Antibody Fv variants against a bacterial DUF6974 protein

The target is a bacterial DUF6974 domain-containing protein, and the sequence used here may be just one domain of it. The site is mostly helical, with some strand and loop residues alongside, and mixes hydrophobic side chains with charges of both signs.

Target sequence: MPKPENLLMSYIVCDMLSKSDQTVAHDAWVYIIEEMSDRFKSAGATRQTVSQIWNREGTFKLGFMWEYKDEKAFVQCQSLFREAEVEFQKRTGIAWKITPTRGIVLTDMRF

Starting Fv: VH: QVQLQESGPGLVKPSQTLSLTCSFSGFSLDTDDYGLGWIRQPSGKGLEWLAHIYFMDVTFYNPSLKSRLTISKDTSKNQVSLKITSVTAADTAVYFCARQDVDKPILDSWGQGTLVTVSS VL: DIQMTQSTSSLSASVGDRVTITCRASQSIRGLVNWYQQKPGKAVKLLIYWANRLHSGVPSRFSGSGSGTDYTLTISSLQQEDFATYFCQQIYSLPTTFGQGTKLEIK

Structure prediction before any mutation:
Amino acid sequence: MPKPENLLMSYIVCDMLSKSDQTVAHDAWVYIIEEMSDRFKSAGATRQTVSQIWNREGTFKLGFMWEYKDEKAFVQCQSLFREAEVEFQKRTGIAWKITPTRGIVLTDMRF
Amino acid sequence: QVQLQESGPGLVKPSQTLSLTCSFSGFSLDTDDYGLGWIRQPSGKGLEWLAHIYFMDVTFYNPSLKSRLTISKDTSKNQVSLKITSVTAADTAVYFCARQDVDKPILDSWGQGTLVTVSS
Amino acid sequence: DIQMTQSTSSLSASVGDRVTITCRASQSIRGLVNWYQQKPGKAVKLLIYWANRLHSGVPSRFSGSGSGTDYTLTISSLQQEDFATYFCQQIYSLPTTFGQGTKLEIK
Repeated sequence: MPKPENLLMSYIVCDMLSKSDQTVAHDAWVYIIEEMSDRFKSAGATRQTVSQIWNREGTFKLGFMWEYKDEKAFVQCQSLFREAEVEFQKRTGIAWKITPTRGIVLTDMRF
Repeated sequence: QVQLQESGPGLVKPSQTLSLTCSFSGFSLDTDDYGLGWIRQPSGKGLEWLAHIYFMDVTFYNPSLKSRLTISKDTSKNQVSLKITSVTAADTAVYFCARQDVDKPILDSWGQGTLVTVSS
Repeated sequence: DIQMTQSTSSLSASVGDRVTITCRASQSIRGLVNWYQQKPGKAVKLLIYWANRLHSGVPSRFSGSGSGTDYTLTISSLQQEDFATYFCQQIYSLPTTFGQGTKLEIK
């Protein structure tokens, strides 16, 4: 098995009250992270994927996946992530709770 | 529930190594939920951050004290240690340990502090 | 390093007063400020995080505000137990740094 390039991943699901909030939240978050991207890269974040959770009928959820090169990079990014959250709430007024689940990458397969 | 208690030598002579221990309960440093930090307060001055330790022995140090600091943990004993080498009178302070919630970089539980005096 | 300045070292007030304590950062820290309460012989307590979020179990008379470089902690109706020293902390960059403290005393 090839060695993982990135050692730690964060998995976050956020709930919103409406589809309108979901769209606003996605657009605002992407804008903010793009503005901060050089700082995230310098701190050791390597990838973010934002997805619309579609298989939970009657809910409005976004899924976030963050990848970091190692545990130190994850710790270094926490203040950046909180800065983005503060800016997000300032721009949108949407209160959301971010509850991350994290894992150490054991296998990284590309097909 | 969450408890932190600092212990130290009380009195240390200049040029010696200061050793501090934080004993804690009610949480674990084996997961990425929490870290533990050391903060000191010299007499008549404000708070100064010294070091943090996290899961998998990830550490950060205040560059103003450079290589004088070593932080380590013994998770089997629920203890974190801080060593400060080559102490001077400027290292006289109350030393606190505090738990950090990693997701909200906040020091949400503190010990009561232990006074260390550097004097000949 | 980011300097946090609490220009007022001591403040006198009476029970029932509205009290405002200020903190200035040497550069913009975009709301990444925490506030702590320190009393002699007691553990330091977190009050406010991220400029304006109330920590669990903290009375609602405490609030925080500010942006950029200027931040405030407000006690809306001072109680006897609120006489203490208050510190701000920036968590924007390492090393994390604290203000010098503002001691709130009985008038």

Numbering runs sequentially along each chain and follows no antibody scheme. All structures and outcomes below are computed predictions, and none has been checked in an experiment.

In the starting model, heavy-chain Y54, F55, M56, V58 and F60 in CDR-H2 cover the target around E71, K72, F74 and V75. Heavy-chain D32, D33 and D103 form salt bridges with target R102. The light chain sits farther along the helix, around target S79, R82 and E83. Each variant is built on the running best and compared with it, beginning with this Fv.

Light-chain R53F/Y92R ranks far worse than the start. Light-chain R53 in CDR-L2 only grazes the target, whereas Y92 in CDR-L3 hydrogen-bonds to target R39 and rests against E83. The variant has no reliable pose to inspect. Repulsion between the new arginine and target R39 is plausible, but the two edits cannot be separated.

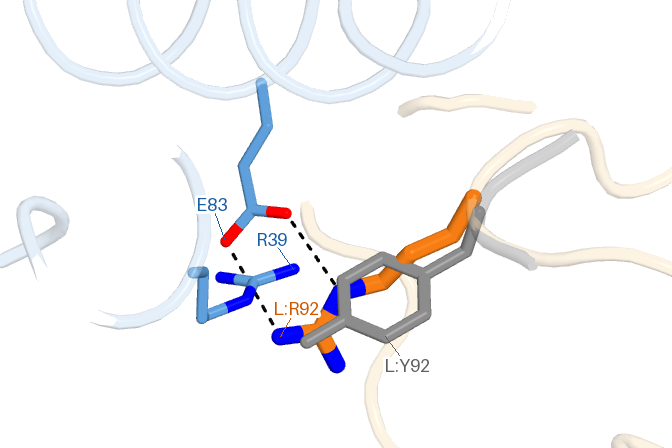
Light-chain Y92R beside target R39 and E83, with the old side chain in gray, the new one in orange and target residues in blue. The close-ups each come from a single predicted structure, whose polar contacts are dashed; the text follows the consensus of the predictions, so the two can differ.

Light-chain W50E/Y92T outperforms the start in silico and becomes the running best. In CDR-L2, the tryptophan lying against target R82 and E85 gives way to a glutamate that forms a salt bridge with R82 and touches V86. The short threonine loses the hydrogen bond to target R39. Heavy-chain D103 also loses its backbone hydrogen bond to target R82, and light-chain R53 now sits near that like charge. The new charge pair probably outweighs these costs.

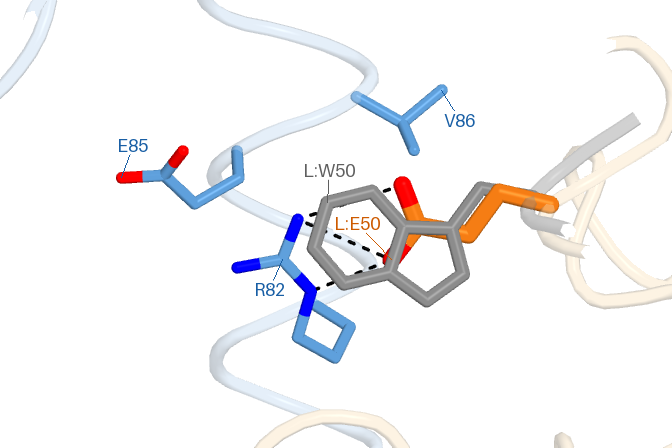
Light-chain W50E with target R82, E85 and V86.

Heavy-chain V102I with light-chain E50W ranks worse, so neither edit is kept. The tryptophan contacts target R82 and V86 but cannot make the salt bridge. In CDR-H3, valine's packing against target F74 becomes a glancing contact with F74 and Q78. Losing the charge pair is a likely cost, though either edit could contribute.

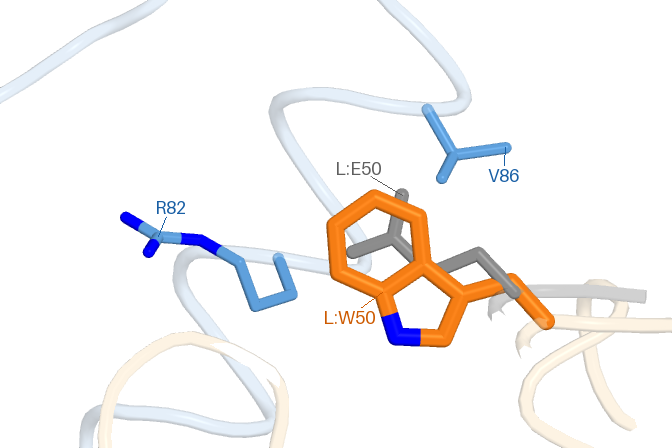
Light-chain E50W with target R82 and V86.

Heavy-chain F60V/V102N underperforms by a wide margin in silico. In the running best, the phenylalanine spans target K72, V75 and Q76, and the valine meets target F74. Shrinking one and making the other polar may strip too much hydrophobic surface from this patch, but the variant cannot be placed on the target with any confidence.

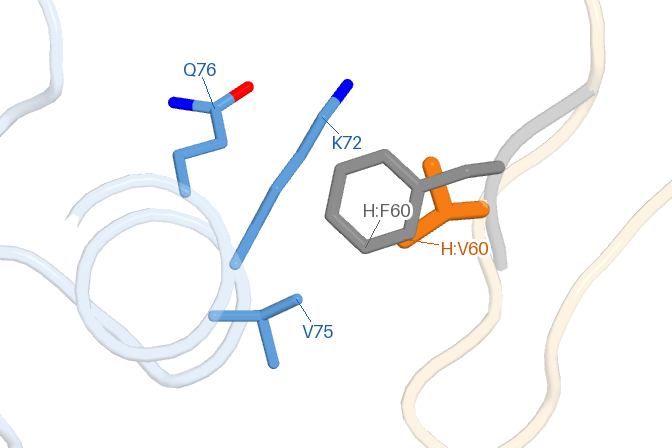
Heavy-chain F60V with target K72, V75 and Q76.

Heavy-chain V102I/P105V ranks better, and both edits carry forward. The isoleucine keeps the contact with target F74 and extends to Q78. Where proline only skims target Q78, S79 and R82, valine settles against Q78 and R82. Light-chain R53 is also no longer close to target R82. CDR-H3 seems to fit the helix more closely, and since the same isoleucine made little contact earlier, its fit may depend on its neighbours.

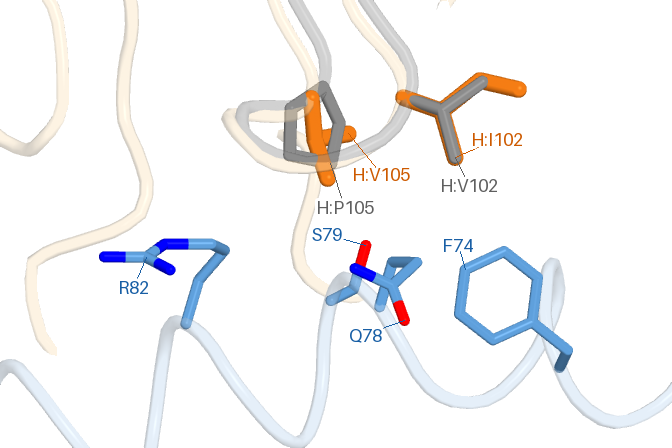
Heavy-chain V102I/P105V with target F74, Q78, S79 and R82.

With heavy-chain Y54L/V105D, the design ranks far worse. The edits remove the ring that covers target V75 and put a charge where valine meets target Q78 and R82. An aspartate near an arginine can look attractive, but burying it carries a desolvation cost. No dependable pose emerges, so the blame could lie with either edit.

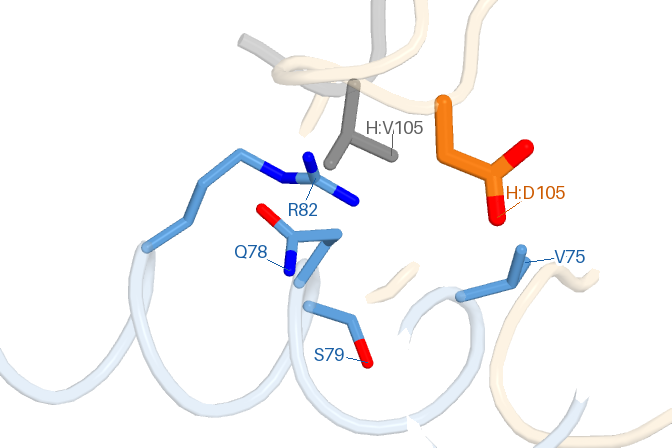
Heavy-chain V105D with target V75, Q78, S79 and R82.

Heavy-chain F60I comes out about level with the running best, which stays as it is. Isoleucine only brushes target K72, V75 and Q76, all of which the phenylalanine contacts well. That thinner packing would suggest a penalty, so the contacts do not explain the tie. The ring appears dispensable here.

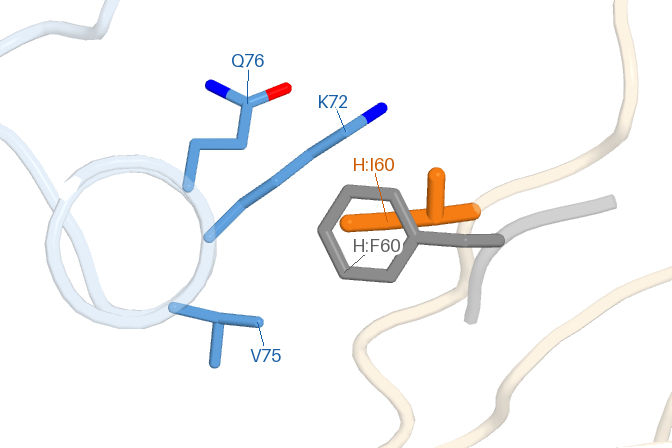
Heavy-chain F60I with target K72, V75 and Q76.

Light-chain R30N/T92F ranks about the same and is not adopted. In CDR-L1, asparagine trades the salt bridge to target E83 for a hydrogen bond and removes a positive charge from the vicinity of target R39. Phenylalanine leans on target E83, which threonine hardly reaches. These gains and losses may cancel, or each may simply be small.

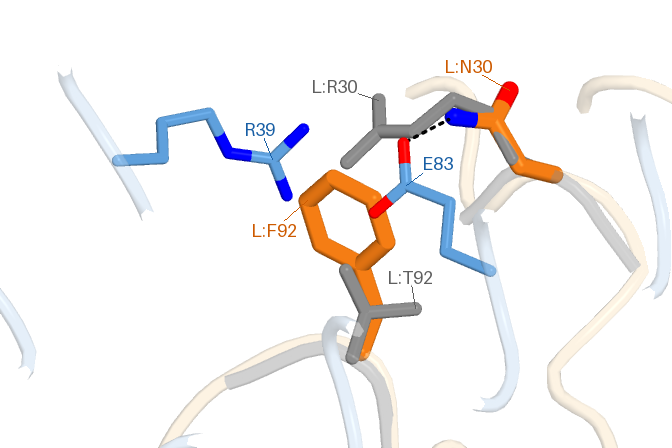
Light-chain R30N/T92F with target R39 and E83.

Heavy-chain Y54F leaves the ranking essentially unchanged, and tyrosine stays. Both rings sit against target V75. The residues differ only by a hydroxyl, so that group appears to add little, and the useful part is probably the ring.

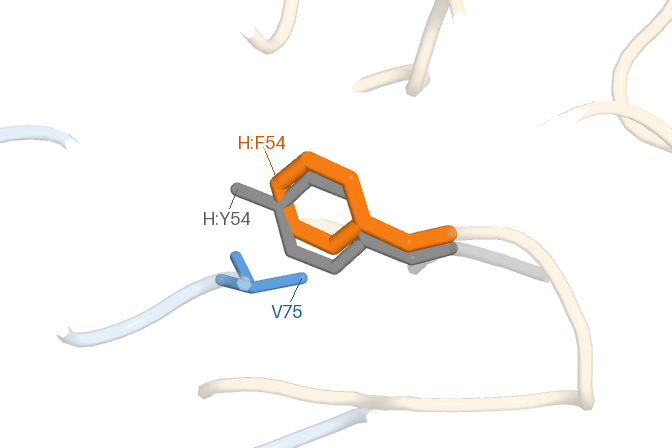
Heavy-chain Y54F with target V75.

Heavy-chain D103N/K104Q performs on a par with the running best in silico and is set aside. Asparagine replaces the salt bridge to target R102 with a hydrogen bond and gains a backbone hydrogen bond to target R82. Lysine and glutamine both make only marginal contact with that arginine. A neutral polar partner for target R102 seems adequate at heavy-chain position 103.

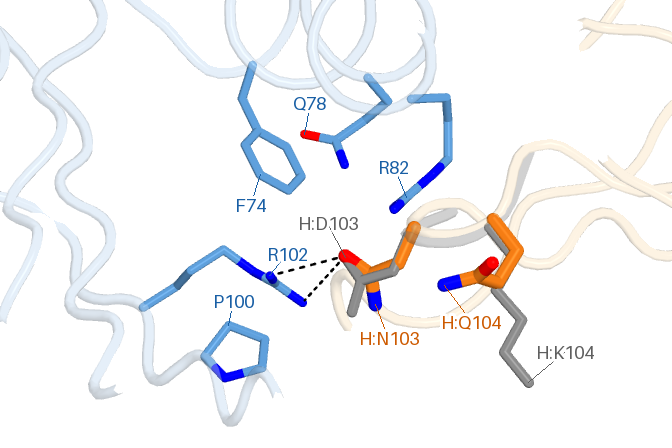
Heavy-chain D103N/K104Q with target F74, Q78, R82, P100 and R102.

Light-chain T92Y outperforms the running best in silico and takes its place. Threonine scarcely reaches target S79 and E83, while the restored tyrosine lies against E83 and hydrogen-bonds to R39. Light-chain R30 also picks up a salt bridge with target E87. Tyrosine probably suits the spot because it combines reach with a polar tip. This single edit also suggests that light-chain W50E/Y92T gained despite its threonine.

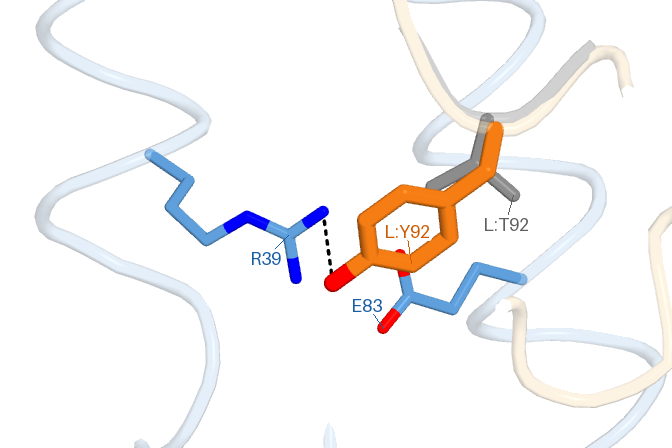
Light-chain T92Y with target R39 and E83.

Heavy-chain F60W ranks worse. Tryptophan retains the contacts with target K72 and Q76 but loses the one with V75. Since isoleucine is tolerated with only light contact, reduced packing alone is an unlikely explanation. The bulkier indole may simply fit this space poorly.

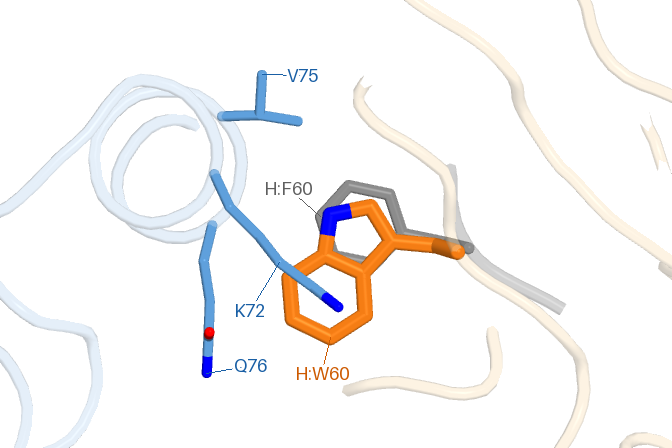
Heavy-chain F60W with target K72, V75 and Q76.

Light-chain L32P underperforms in silico. This CDR-L1 leucine rests on target R82 and E83, and proline largely falls short of both. Light-chain I91 loses its backbone hydrogen bond to target S79, light-chain R30 swaps target E87 for E35 as a salt-bridge partner, and heavy-chain I102 leaves target Q78. Light-chain E50 gains some packing against target R82. The spread of changes suggests that proline shifts how the Fv sits.

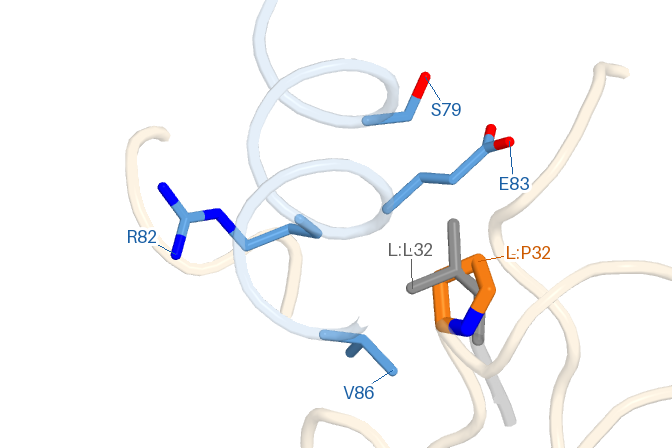
Light-chain L32P with target S79, R82, E83 and V86.

The light-chain R30G/E50W variant ranks worse. Glycine gives up the salt bridges to target E83 and E87, and tryptophan touches target R82 without pairing with its charge. Packing also loosens between heavy-chain I102 and target F74 and Q78, and between heavy-chain V105 and target R82. Poorer charge matching is a reasonable reading, although each edit's share is unknown.

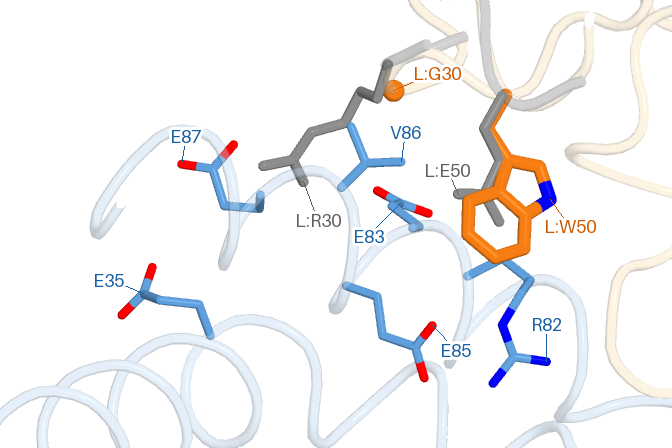
Light-chain R30G/E50W with target E35, R82, E83, E85, V86 and E87.

Heavy-chain V58D roughly ties with the running best, so valine remains. Aspartate still contacts target E71 and K72, at the price of a negative charge near E71. Heavy-chain F55, M56 and D58 gain backbone hydrogen bonds to target E71, and heavy-chain Y54 now touches it, while heavy-chain F55 loses its packing against target E71 and F74. The new polar contacts may offset the repulsion and lost packing.

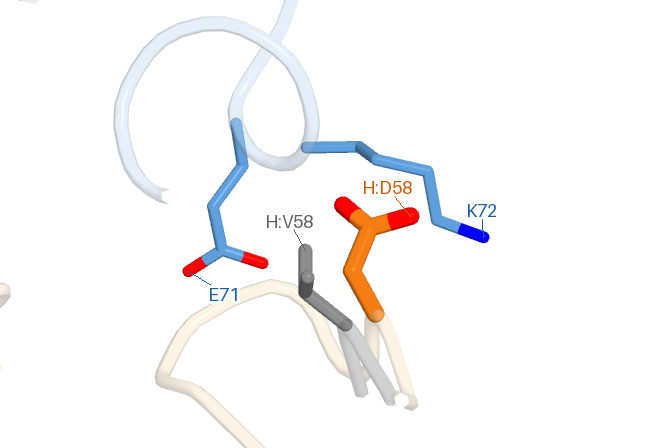
Heavy-chain V58D with target E71 and K72.

Heavy-chain Y54R/F55S heavily underperforms in silico. In the running best, the tyrosine covers target V75 and the phenylalanine nestles among target L8, E71 and F74. A charged side chain and a small polar one are presumably poor replacements on this largely hydrophobic patch, though there is no trustworthy pose to confirm it.

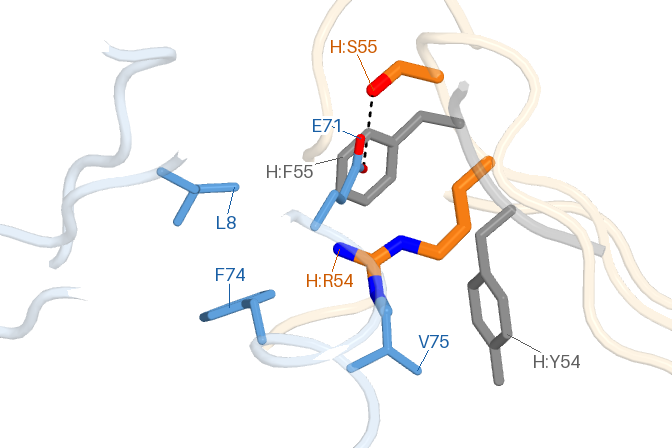
Heavy-chain Y54R/F55S with target L8, E71, F74 and V75.

Heavy-chain M56F with light-chain E50W underperforms the running best in silico. Phenylalanine keeps methionine's contact with target E71 and adds one with target I104. Tryptophan lies against target R82 but gives up the salt bridge and the contact with V86. Heavy-chain I102 and V105 lose their packing against target Q78 and R82 respectively, while light-chain L32 gains a contact with target S79. The recurring losses point toward the tryptophan, though the phenylalanine's own effect is not isolated.

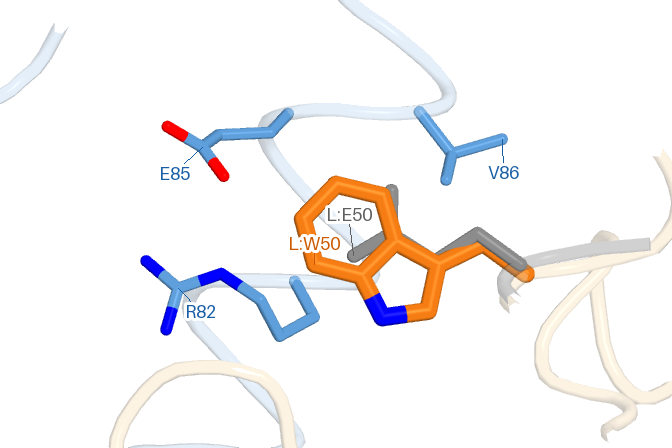
Light-chain E50W with target R82, E85 and V86.

Heavy-chain Y54K ranks far worse. Lysine still reaches target V75, but heavy-chain D32 loses its packing and salt bridge with target R102, which pairs with heavy-chain D33 instead. Heavy-chain I102 also loses its packing against target Q78. Given that phenylalanine is tolerated, a rigid, uncharged ring may hold the surrounding loops in a way that flexible, positive lysine cannot.

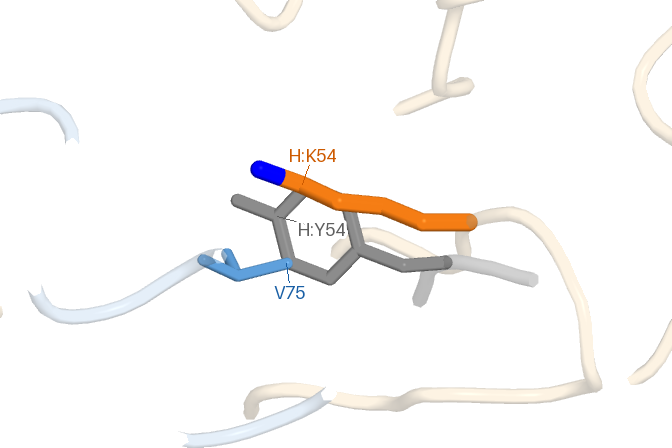
Heavy-chain Y54K with target V75.

The overall best is the variant made by light-chain T92Y. That edit restores the starting residue, so the net differences are heavy-chain V102I/P105V and light-chain W50E. It ranks far better than the start, and its interface is predicted with moderate confidence.

Final Fv: VH: QVQLQESGPGLVKPSQTLSLTCSFSGFSLDTDDYGLGWIRQPSGKGLEWLAHIYFMDVTFYNPSLKSRLTISKDTSKNQVSLKITSVTAADTAVYFCARQDIDKVILDSWGQGTLVTVSS VL: DIQMTQSTSSLSASVGDRVTITCRASQSIRGLVNWYQQKPGKAVKLLIYEANRLHSGVPSRFSGSGSGTDYTLTISSLQQEDFATYFCQQIYSLPTTFGQGTKLEIK

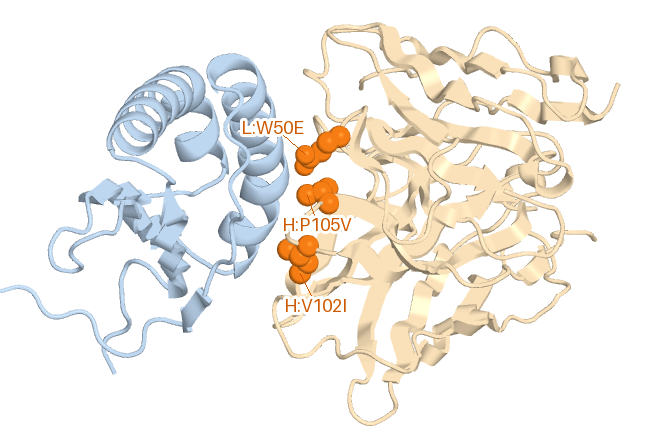
The whole final complex, with the target in pale blue, the binder in pale orange and the side chains that differ from the start as orange spheres.

For this target, the predictions favor a hydrophobic heavy-chain surface flanked by matched charges. That means an aromatic ring at heavy-chain 54 over target V75, probably another at heavy-chain 55 beside target L8 and F74, and phenylalanine or isoleucine at heavy-chain 60. Heavy-chain I102 and V105 are favored as a pair along target F74, Q78 and R82. Heavy-chain D32 and D103 meet target R102, with asparagine apparently acceptable in place of D103. On the light chain, the models prefer glutamate at 50 opposite target R82, leucine at 32 against target R82 and E83, and tyrosine at 92 reaching target R39, while light-chain 30 supplies a positive or polar partner for target E83.

The predictions argue against lysine at heavy-chain 54, tryptophan at heavy-chain 60, proline at light-chain 32 and threonine at light-chain 92. Tryptophan at light-chain 50, arginine at light-chain 92, and polar or charged side chains at heavy-chain 55, 102 and 105 also look worth avoiding, though that evidence comes only from paired edits.